Student: Here are the two sequences.

Target, a ribonuclease P protein component from Verrucomicrobiota: MRFGKINRLRLAKDFELVKADSTKADCSAFVFYLRPAPERGFSRLAVVTGRRIGCAVERNRARRIIREIFRKTAPEFETACDIIVFMRRGWEKFDFRALEAKFAKAARRALSQKRDAKI

Starting minibinder, 93 residues: QSEEFFEALNKLVEAGEKFAEENPGKLKYMPLDIDMDPGSIGSIQVTLVIDWNGKIFEVFVDEKSEKYVVEDENGNKTEFDTAEDALDYVKSQ

This is the structural model for those sequences.
């Protein structure tokens, strides 16, 4: 595992723990992880892009779009959340509304399922 | 991205967490952007997104200057030598 930058930023190390403790959803355009954080007063977002999803300009655009979707969606969450998005090749074939809908659906399902599931 | 840049990011995160504790509800979220190159992490960035007096501010570290930048809703950017000075500026708006 490439460690240097992750070990130098405490927040990045924390998000590795978030991933391990999250509900995962495959949204086609991206993989979505959510961990509720009811004790925190704000939500956190990590957006990860890799070379296989496009050139640098396209990767920057993908991250910007996910940040915008998060900004619009997160105020409606019932609790603060830690969310991780891994962008996947082919994301650009979905328009903003489709990406937003996928994100919101994944969040709703994760929040509704996480704790009472065992019934 | 240099050692100094990562140190500045860690200070920004620490200042942001303190800001959120002292000003409940004002730190809206703290996005972490990770761009991967094959075999390594290409770049990392953190942004504080703050709602102060109904205005949205973004606070981040500039990769070239390694200074703290406050960007307002109109795209106006102001630079500071410390995260604390940047947050004090936000609170003065």
């Amino acid at each position: 595992m490439r460690f240097g930058k992750i070990n130098r930023l405490r927040l990045a190390k924390d998000f590795e723990l978030v991933k391990a403790d999250s509900t995962k959803a495959d949204c086609s355009a991206f993989v979505f992880y959510l961990r509720p954080a009811p004790e925190r007063g704000f939500s956190r977002l990590a957006v990860v892009t890799g070379r296989r999803i496009g050139c640098a300009v396209e990767r920057n655009r993908a991250r910007r779009i996910i940040r915008e979707i998060f900004r619009k969606t997160a105020p409606e969450f019932e609790t603060a959340c830690d969310i991780i998005v891994f962008m996947r090749r082919g994301w650009e074939k979905f328009d903003f509304r489709a990406l937003e809908a996928k994100f919101a659906k994944a969040a709703r399902r994760a929040l509704s399922q996480k704790r009472d599931a065992k019934i | 991205q240099s050692e100094e840049f990562f140190e500045a990011l860690n200070k920004l995160v620490e200042a942001g967490e303190k800001f959120a504790e002292e000003n409940p509800g004002k730190l809206k979220y703290m996005p972490l952007d990770i761009d991967m190159d094959p075999g390594s992490i290409g770049s990392i960035q953190v942004t504080l997104v703050i709602d102060w007096n109904g205005k949205i501010f973004e606070v981040f570290v500039d990769e070239k200057s390694e200074k703290y930048v406050v960007e307002d809703e109109n795209g106006n950017k102001t630079e500071f030598d410390t995260a604390e000075d940047a947050l004090d500026y936000v609170k003065s708006q």

Where do they meet?

Tutor: The binder's first strand, Y29 to M36, pairs through its backbone with the target strand running from S43 to T49. Its first helix lies against target R8 to L11, and its acidic side chains face target arginines, including R59, R63 and R67. These structures and all the binding outcomes are computed, not measured. Each design makes swaps in the parent sequence, meaning the best binder so far.

Student: What does L32D do?

Tutor: It comes out far behind in the prediction, with no reliable pose. Binder L32 sits in the pairing strand, against target L11, A12, F15 and A46. Burying a charge among those nonpolar residues is probably costly.

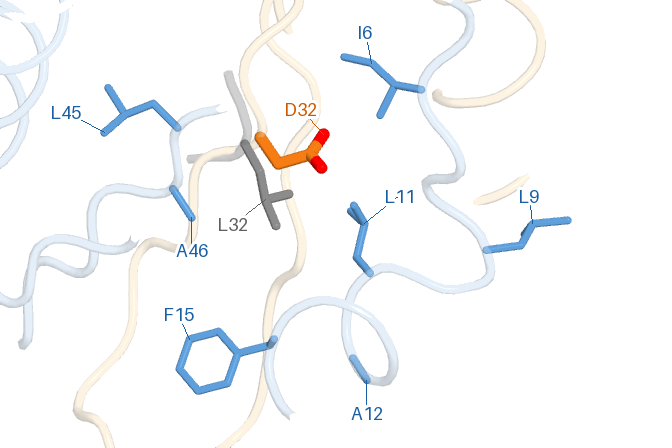
L32D near target L11, A12, F15 and A46, with the old side chain gray, the new one orange and target residues blue. Dashes in these pictures mark polar contacts in a single prediction; a bond that most other predictions lack is treated as absent in the text.

Student: And Y29N with M30S?

Tutor: The prediction puts that pair far behind and cannot place it confidently. At the start of the strand, binder Y29 touches target F70 and R71 and hydrogen-bonds to R67's backbone, while M30 rests on target L11 and F42. Small polar replacements probably cover these surfaces poorly, though either swap could be responsible.

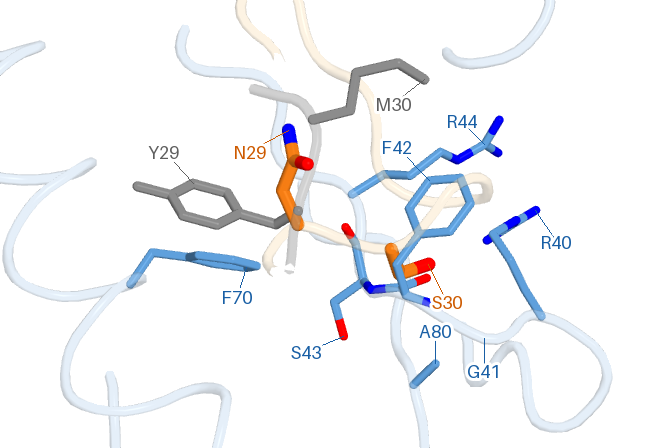
Y29N and M30S laid onto the parent's pose, near target F42, S43, R44 and F70.

Student: What about L32S with V49E?

Tutor: This design comes out ahead in the prediction and becomes the parent sequence. Serine gives up leucine's nonpolar contacts but keeps the backbone hydrogen bonds to target L45 and V47. In the second strand, binder V49 has no lasting contact, whereas glutamate forms a salt bridge with target R71. That bridge may help, and position 32 may suit a small neutral residue, but the effects cannot be separated.

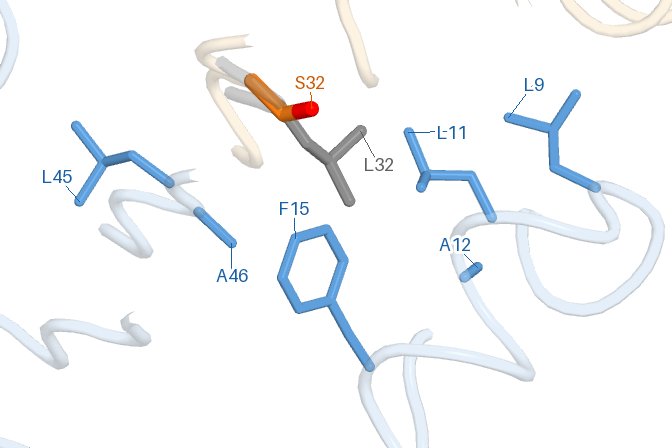
L32S beside target L11, F15, L45 and A46.

Student: How do L27Q and G42S fare together?

Tutor: They fall far behind in the prediction. Both are in loops: glutamine still touches target F42 as leucine does, and position 42 has no steady contact either way. The pose shifts, however, and binder L9 and N10 lose contact with target L9. Either swap might disturb a loop, but the local contacts don't explain the result.

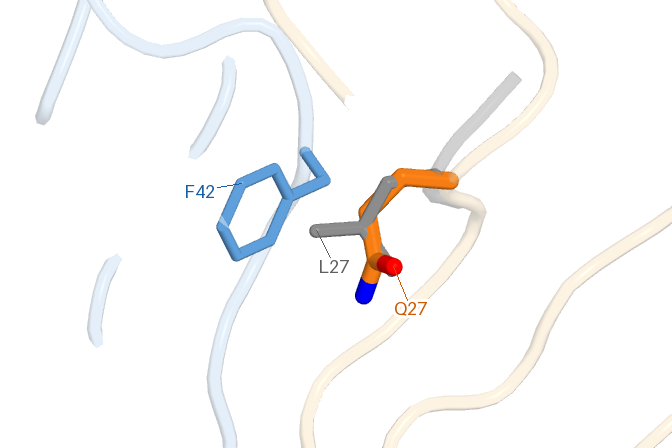
L27Q next to target F42.

Student: What happens with S32W?

Tutor: It lands far behind in the prediction. Tryptophan keeps the backbone bonds and adds contacts with target L11, F15, R44 and A46, but neighboring binder M30 and P31 lose contacts with target R44 and L45. The large ring probably crowds the strand, so touching more of the target need not mean fitting better.

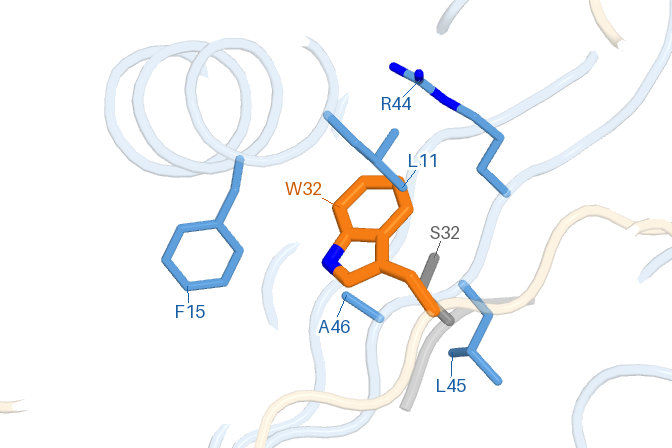
S32W among target L11, F15, R44 and A46.

Student: And I44A?

Tutor: Far behind in the prediction, without a dependable pose. From the second strand, binder I44 reaches target I6 and L9. Alanine probably leaves a gap in that hydrophobic cluster.

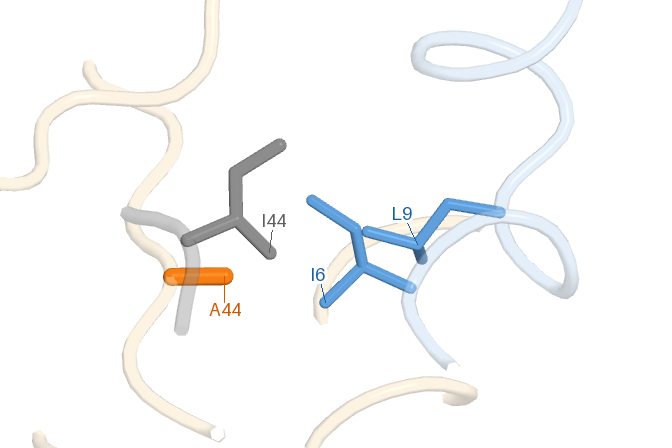
I44A laid onto the parent's pose, near target I6 and L9.

Student: What about F6Q with D37F?

Tutor: That design also comes out far behind in the prediction, its placement uncertain. Binder F6, in the first helix, leans on target I6 and L9, and loop residue D37 forms a salt bridge with target R51. The swaps put a polar group at a greasy patch and remove an acid beside an arginine; either could hurt.

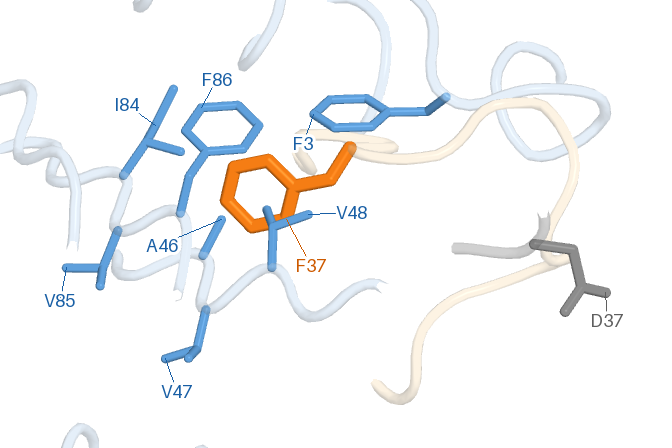
D37F laid onto the parent's pose, with target F3, V47, V48 and F86.

Student: And D37E by itself?

Tutor: It comes out level in the prediction, so the parent sequence stays. Glutamate keeps the bridge to target R51, suggesting that either acid's length is acceptable here.

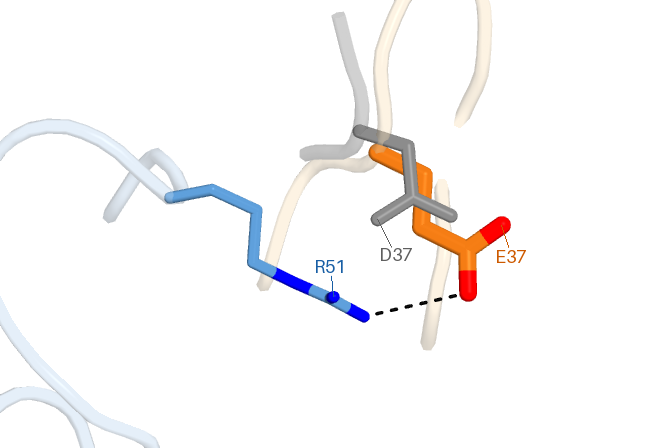
D37E beside target R51.

Student: What does E17W do?

Tutor: The prediction leaves it far behind, with no settled pose. Binder E17, on the first helix, pairs with target R10, although it also lies near the like-charged target D14. Tryptophan cannot form that salt bridge, and its bulk may be awkward.

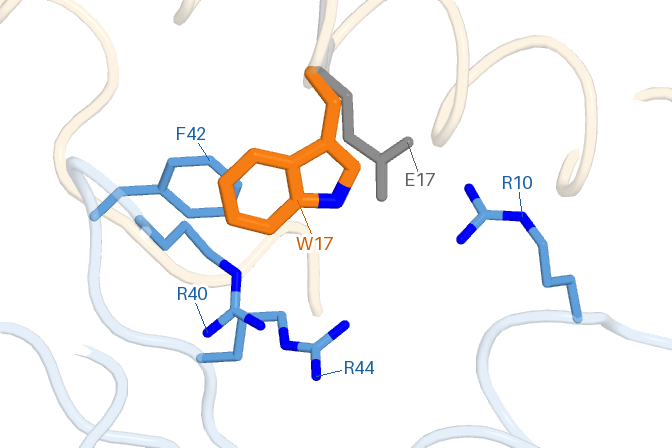
E17W laid onto the parent's pose, near target R10, F42 and R44.

Student: How about F6Q with E17R?

Tutor: Again far behind in the prediction, and not confidently docked. Arginine could attract target D14, but it would face target R10 with the same charge. Glutamine also removes the ring that meets target I6 and L9. Both designs containing F6Q trail, yet neither isolates it.

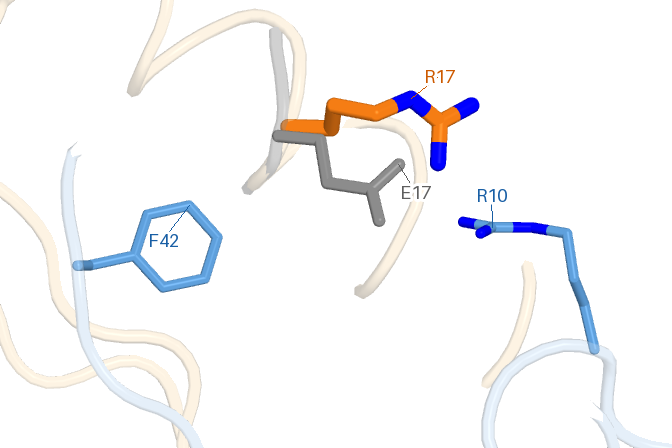
E17R laid onto the parent's pose, near target R10 and F42.

Student: What about D35P with S43A?

Tutor: They come out far behind in the prediction, and no clear pose emerges. Binder D35 hydrogen-bonds to target T49 and forms salt bridges with R59 and R63. Proline removes the charge and tends to disrupt strands. That makes it the likelier cause, since binder S43 has no stable target contact, but this is an inference.

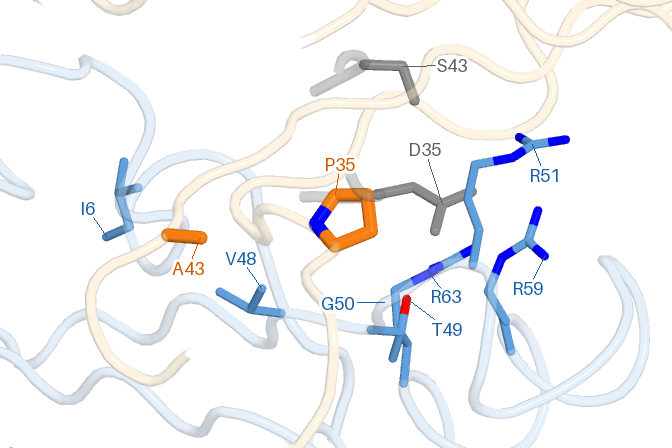
D35P and S43A, with target T49, R59 and R63.

Student: And Y29H with I34R?

Tutor: This pair ends up far behind in the prediction, lacking a trustworthy pose. In the parent sequence, Y29 lies on target F70 and A74, while I34 meets target F3, I6 and V48 and pairs with the V47 and T49 backbone. Histidine offers a smaller, more polar ring, and arginine brings charge into a nonpolar patch. Both are plausible causes.

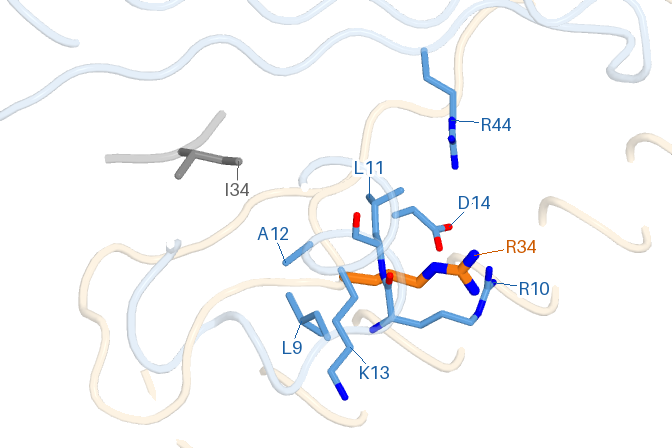
I34R laid onto the parent's pose, with target L9, R10, L11 and R44.

Student: How does N10H with A20E turn out?

Tutor: Far behind in the prediction, with the docking unresolved. Both sit on the first helix, where N10 touches target L9 and hydrogen-bonds to R10's backbone, and A20 rests against target F42. Histidine may miss that bond, and glutamate may be too large and polar beside the ring.

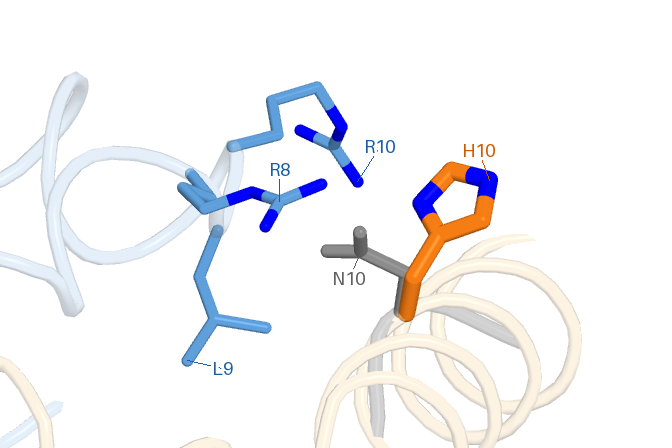
N10H laid onto the parent's pose, near target R8, L9 and R10.

Student: What about F6Y with I34F?

Tutor: The design comes out far behind in the prediction and has no convincing pose. Tyrosine adds a hydroxyl where binder F6 meets target I6 and L9, and phenylalanine puts a broad ring where I34 fits against target F3, I6 and V48. This region may be sensitive to shape as well as polarity, though neither swap is tested alone.

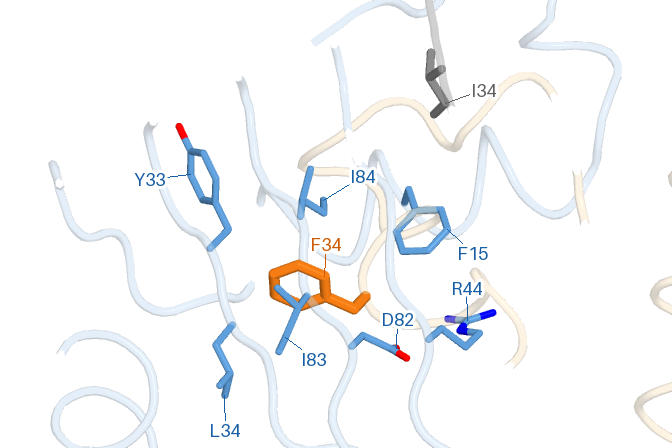
I34F laid onto the parent's pose, with target F15, Y33 and R44.

Student: And E17N?

Tutor: It comes out behind in the prediction, by less than E17W. The bridge to target R10 disappears, and asparagine only grazes target F42. All the replacements tried here remove the acid and trail, which suggests that the charge helps in this parent sequence.

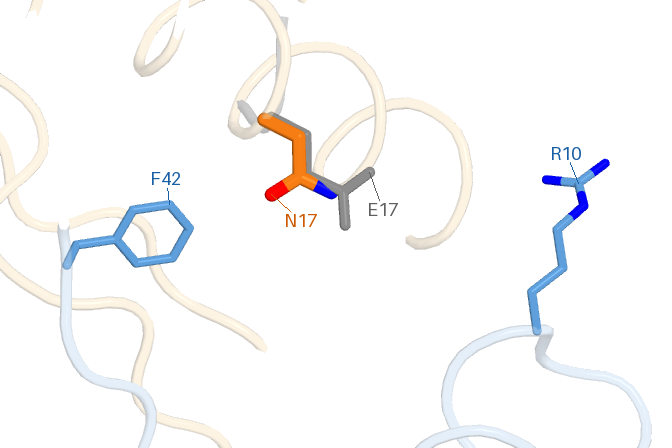
E17N near target R10 and F42.

Student: What do E3Y and E14Q do?

Tutor: The prediction has them about even with the parent sequence, which stays. On the first helix, tyrosine still lies against target R8 but loses E3's salt bridge. Binder E14 only brushes target R10, and glutamine makes no persistent contact. Neither acid appears essential here.

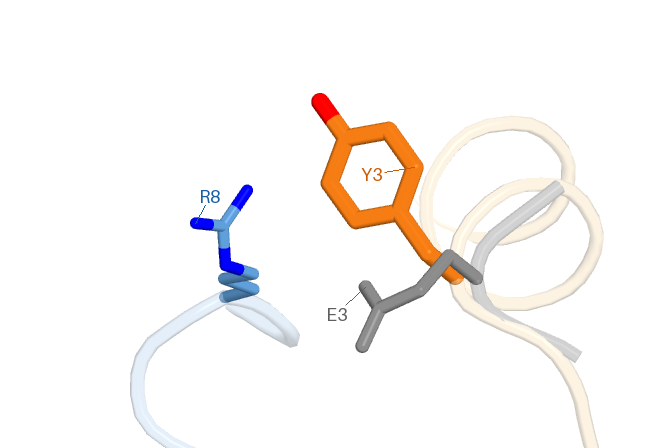
E3Y beside target R8.

Student: And L9F with M36L?

Tutor: They drop far behind in the prediction, with no secure placement. Binder L9 meets target L9, while M36, at the strand's end, touches target F3 and pairs with the T49 backbone. Both replacements remain hydrophobic, so the larger ring or the branched leucine may simply fit badly.

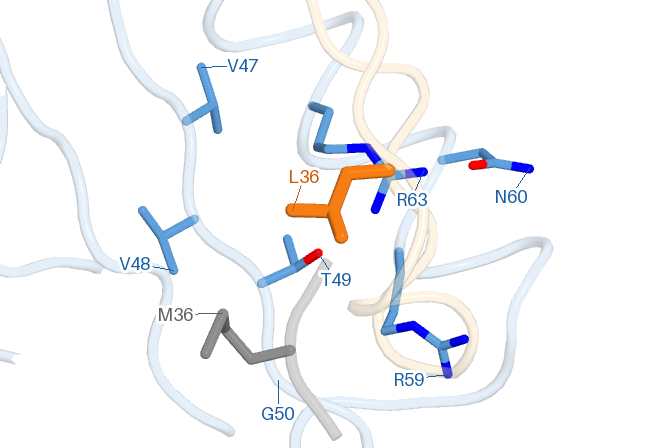
M36L laid onto the parent's pose, near target V48, T49 and G50.

Student: What happens with P31F?

Tutor: It comes out ahead in the prediction and is carried forward. Binder P31 touches target L45 and R67; phenylalanine keeps both and also reaches target F70 and R71. The ring probably fills room between the target's strand and helix, and it suits a strand better than proline does. Meanwhile, binder F6 loses target L9 and E17 loses its bridge to target R10, so that bridge is not indispensable.

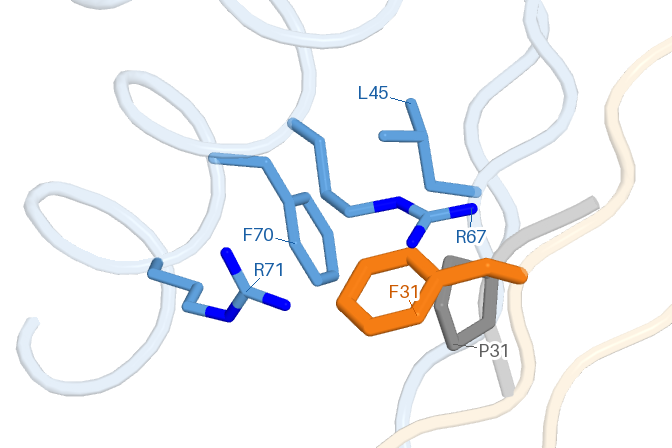
P31F among target L45, R67, F70 and R71.

Student: And P38A with E49Y?

Tutor: The pair finishes level in the prediction and is not kept. Loop position 38 has no steady contact before or after. Tyrosine lies against target R71 in place of E49's salt bridge, and binder E58 loses its bridge to R71 too. New contacts may compensate: binder Y29 reaches target R71, and K28 pairs with target S43's backbone.

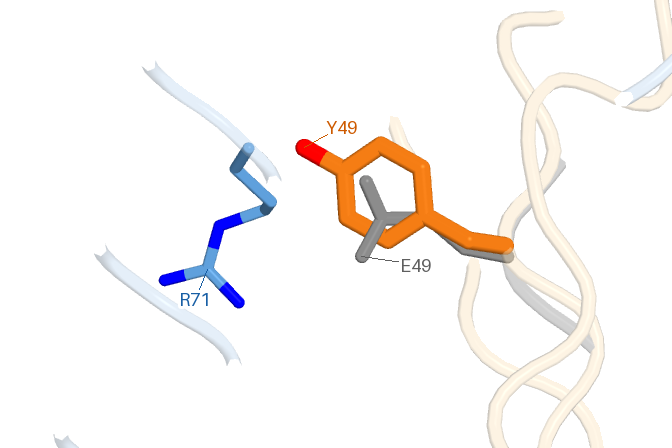
E49Y beside target R71.

Student: Which design is best overall?

Tutor: The one carrying L32S, V49E and P31F. It comes out far ahead of the start in the prediction, with a confidently modelled interface.

Final sequence: QSEEFFEALNKLVEAGEKFAEENPGKLKYMFSDIDMDPGSIGSIQVTLEIDWNGKIFEVFVDEKSEKYVVEDENGNKTEFDTAEDALDYVKSQ

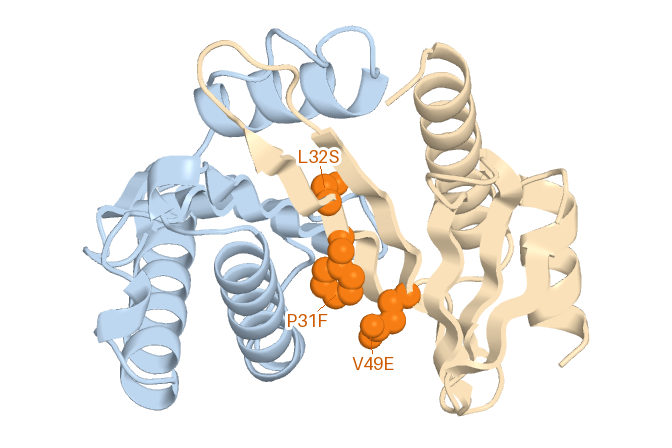
The final complex, with the target pale blue, the binder pale orange and side chains that differ from the start as orange spheres.

Student: So what does this target want from a binder?

Tutor: The predictions favor a strand, binder 30 to 36, paired with target S43 to T49. Along it, they favor an aromatic ring at 31 facing target L45, R67, F70 and R71, and a small neutral residue at 32, where aspartate and tryptophan both fare badly.

They also favor keeping the hydrophobic contacts: binder I44 on target I6 and L9 and, judging from paired swaps, binder F6, L9, Y29, M30, I34 and M36. Acids suit the surrounding arginines, with binder D33 facing target R67, D35 facing R59, either acid at 37 facing R51, and E49 and E58 facing R71, although the R71 bridges appear replaceable. Binder E17 is worth retaining too.

The predictions argue against burying charge in nonpolar patches, trimming I44, crowding position 32 and, less certainly, putting proline at 35.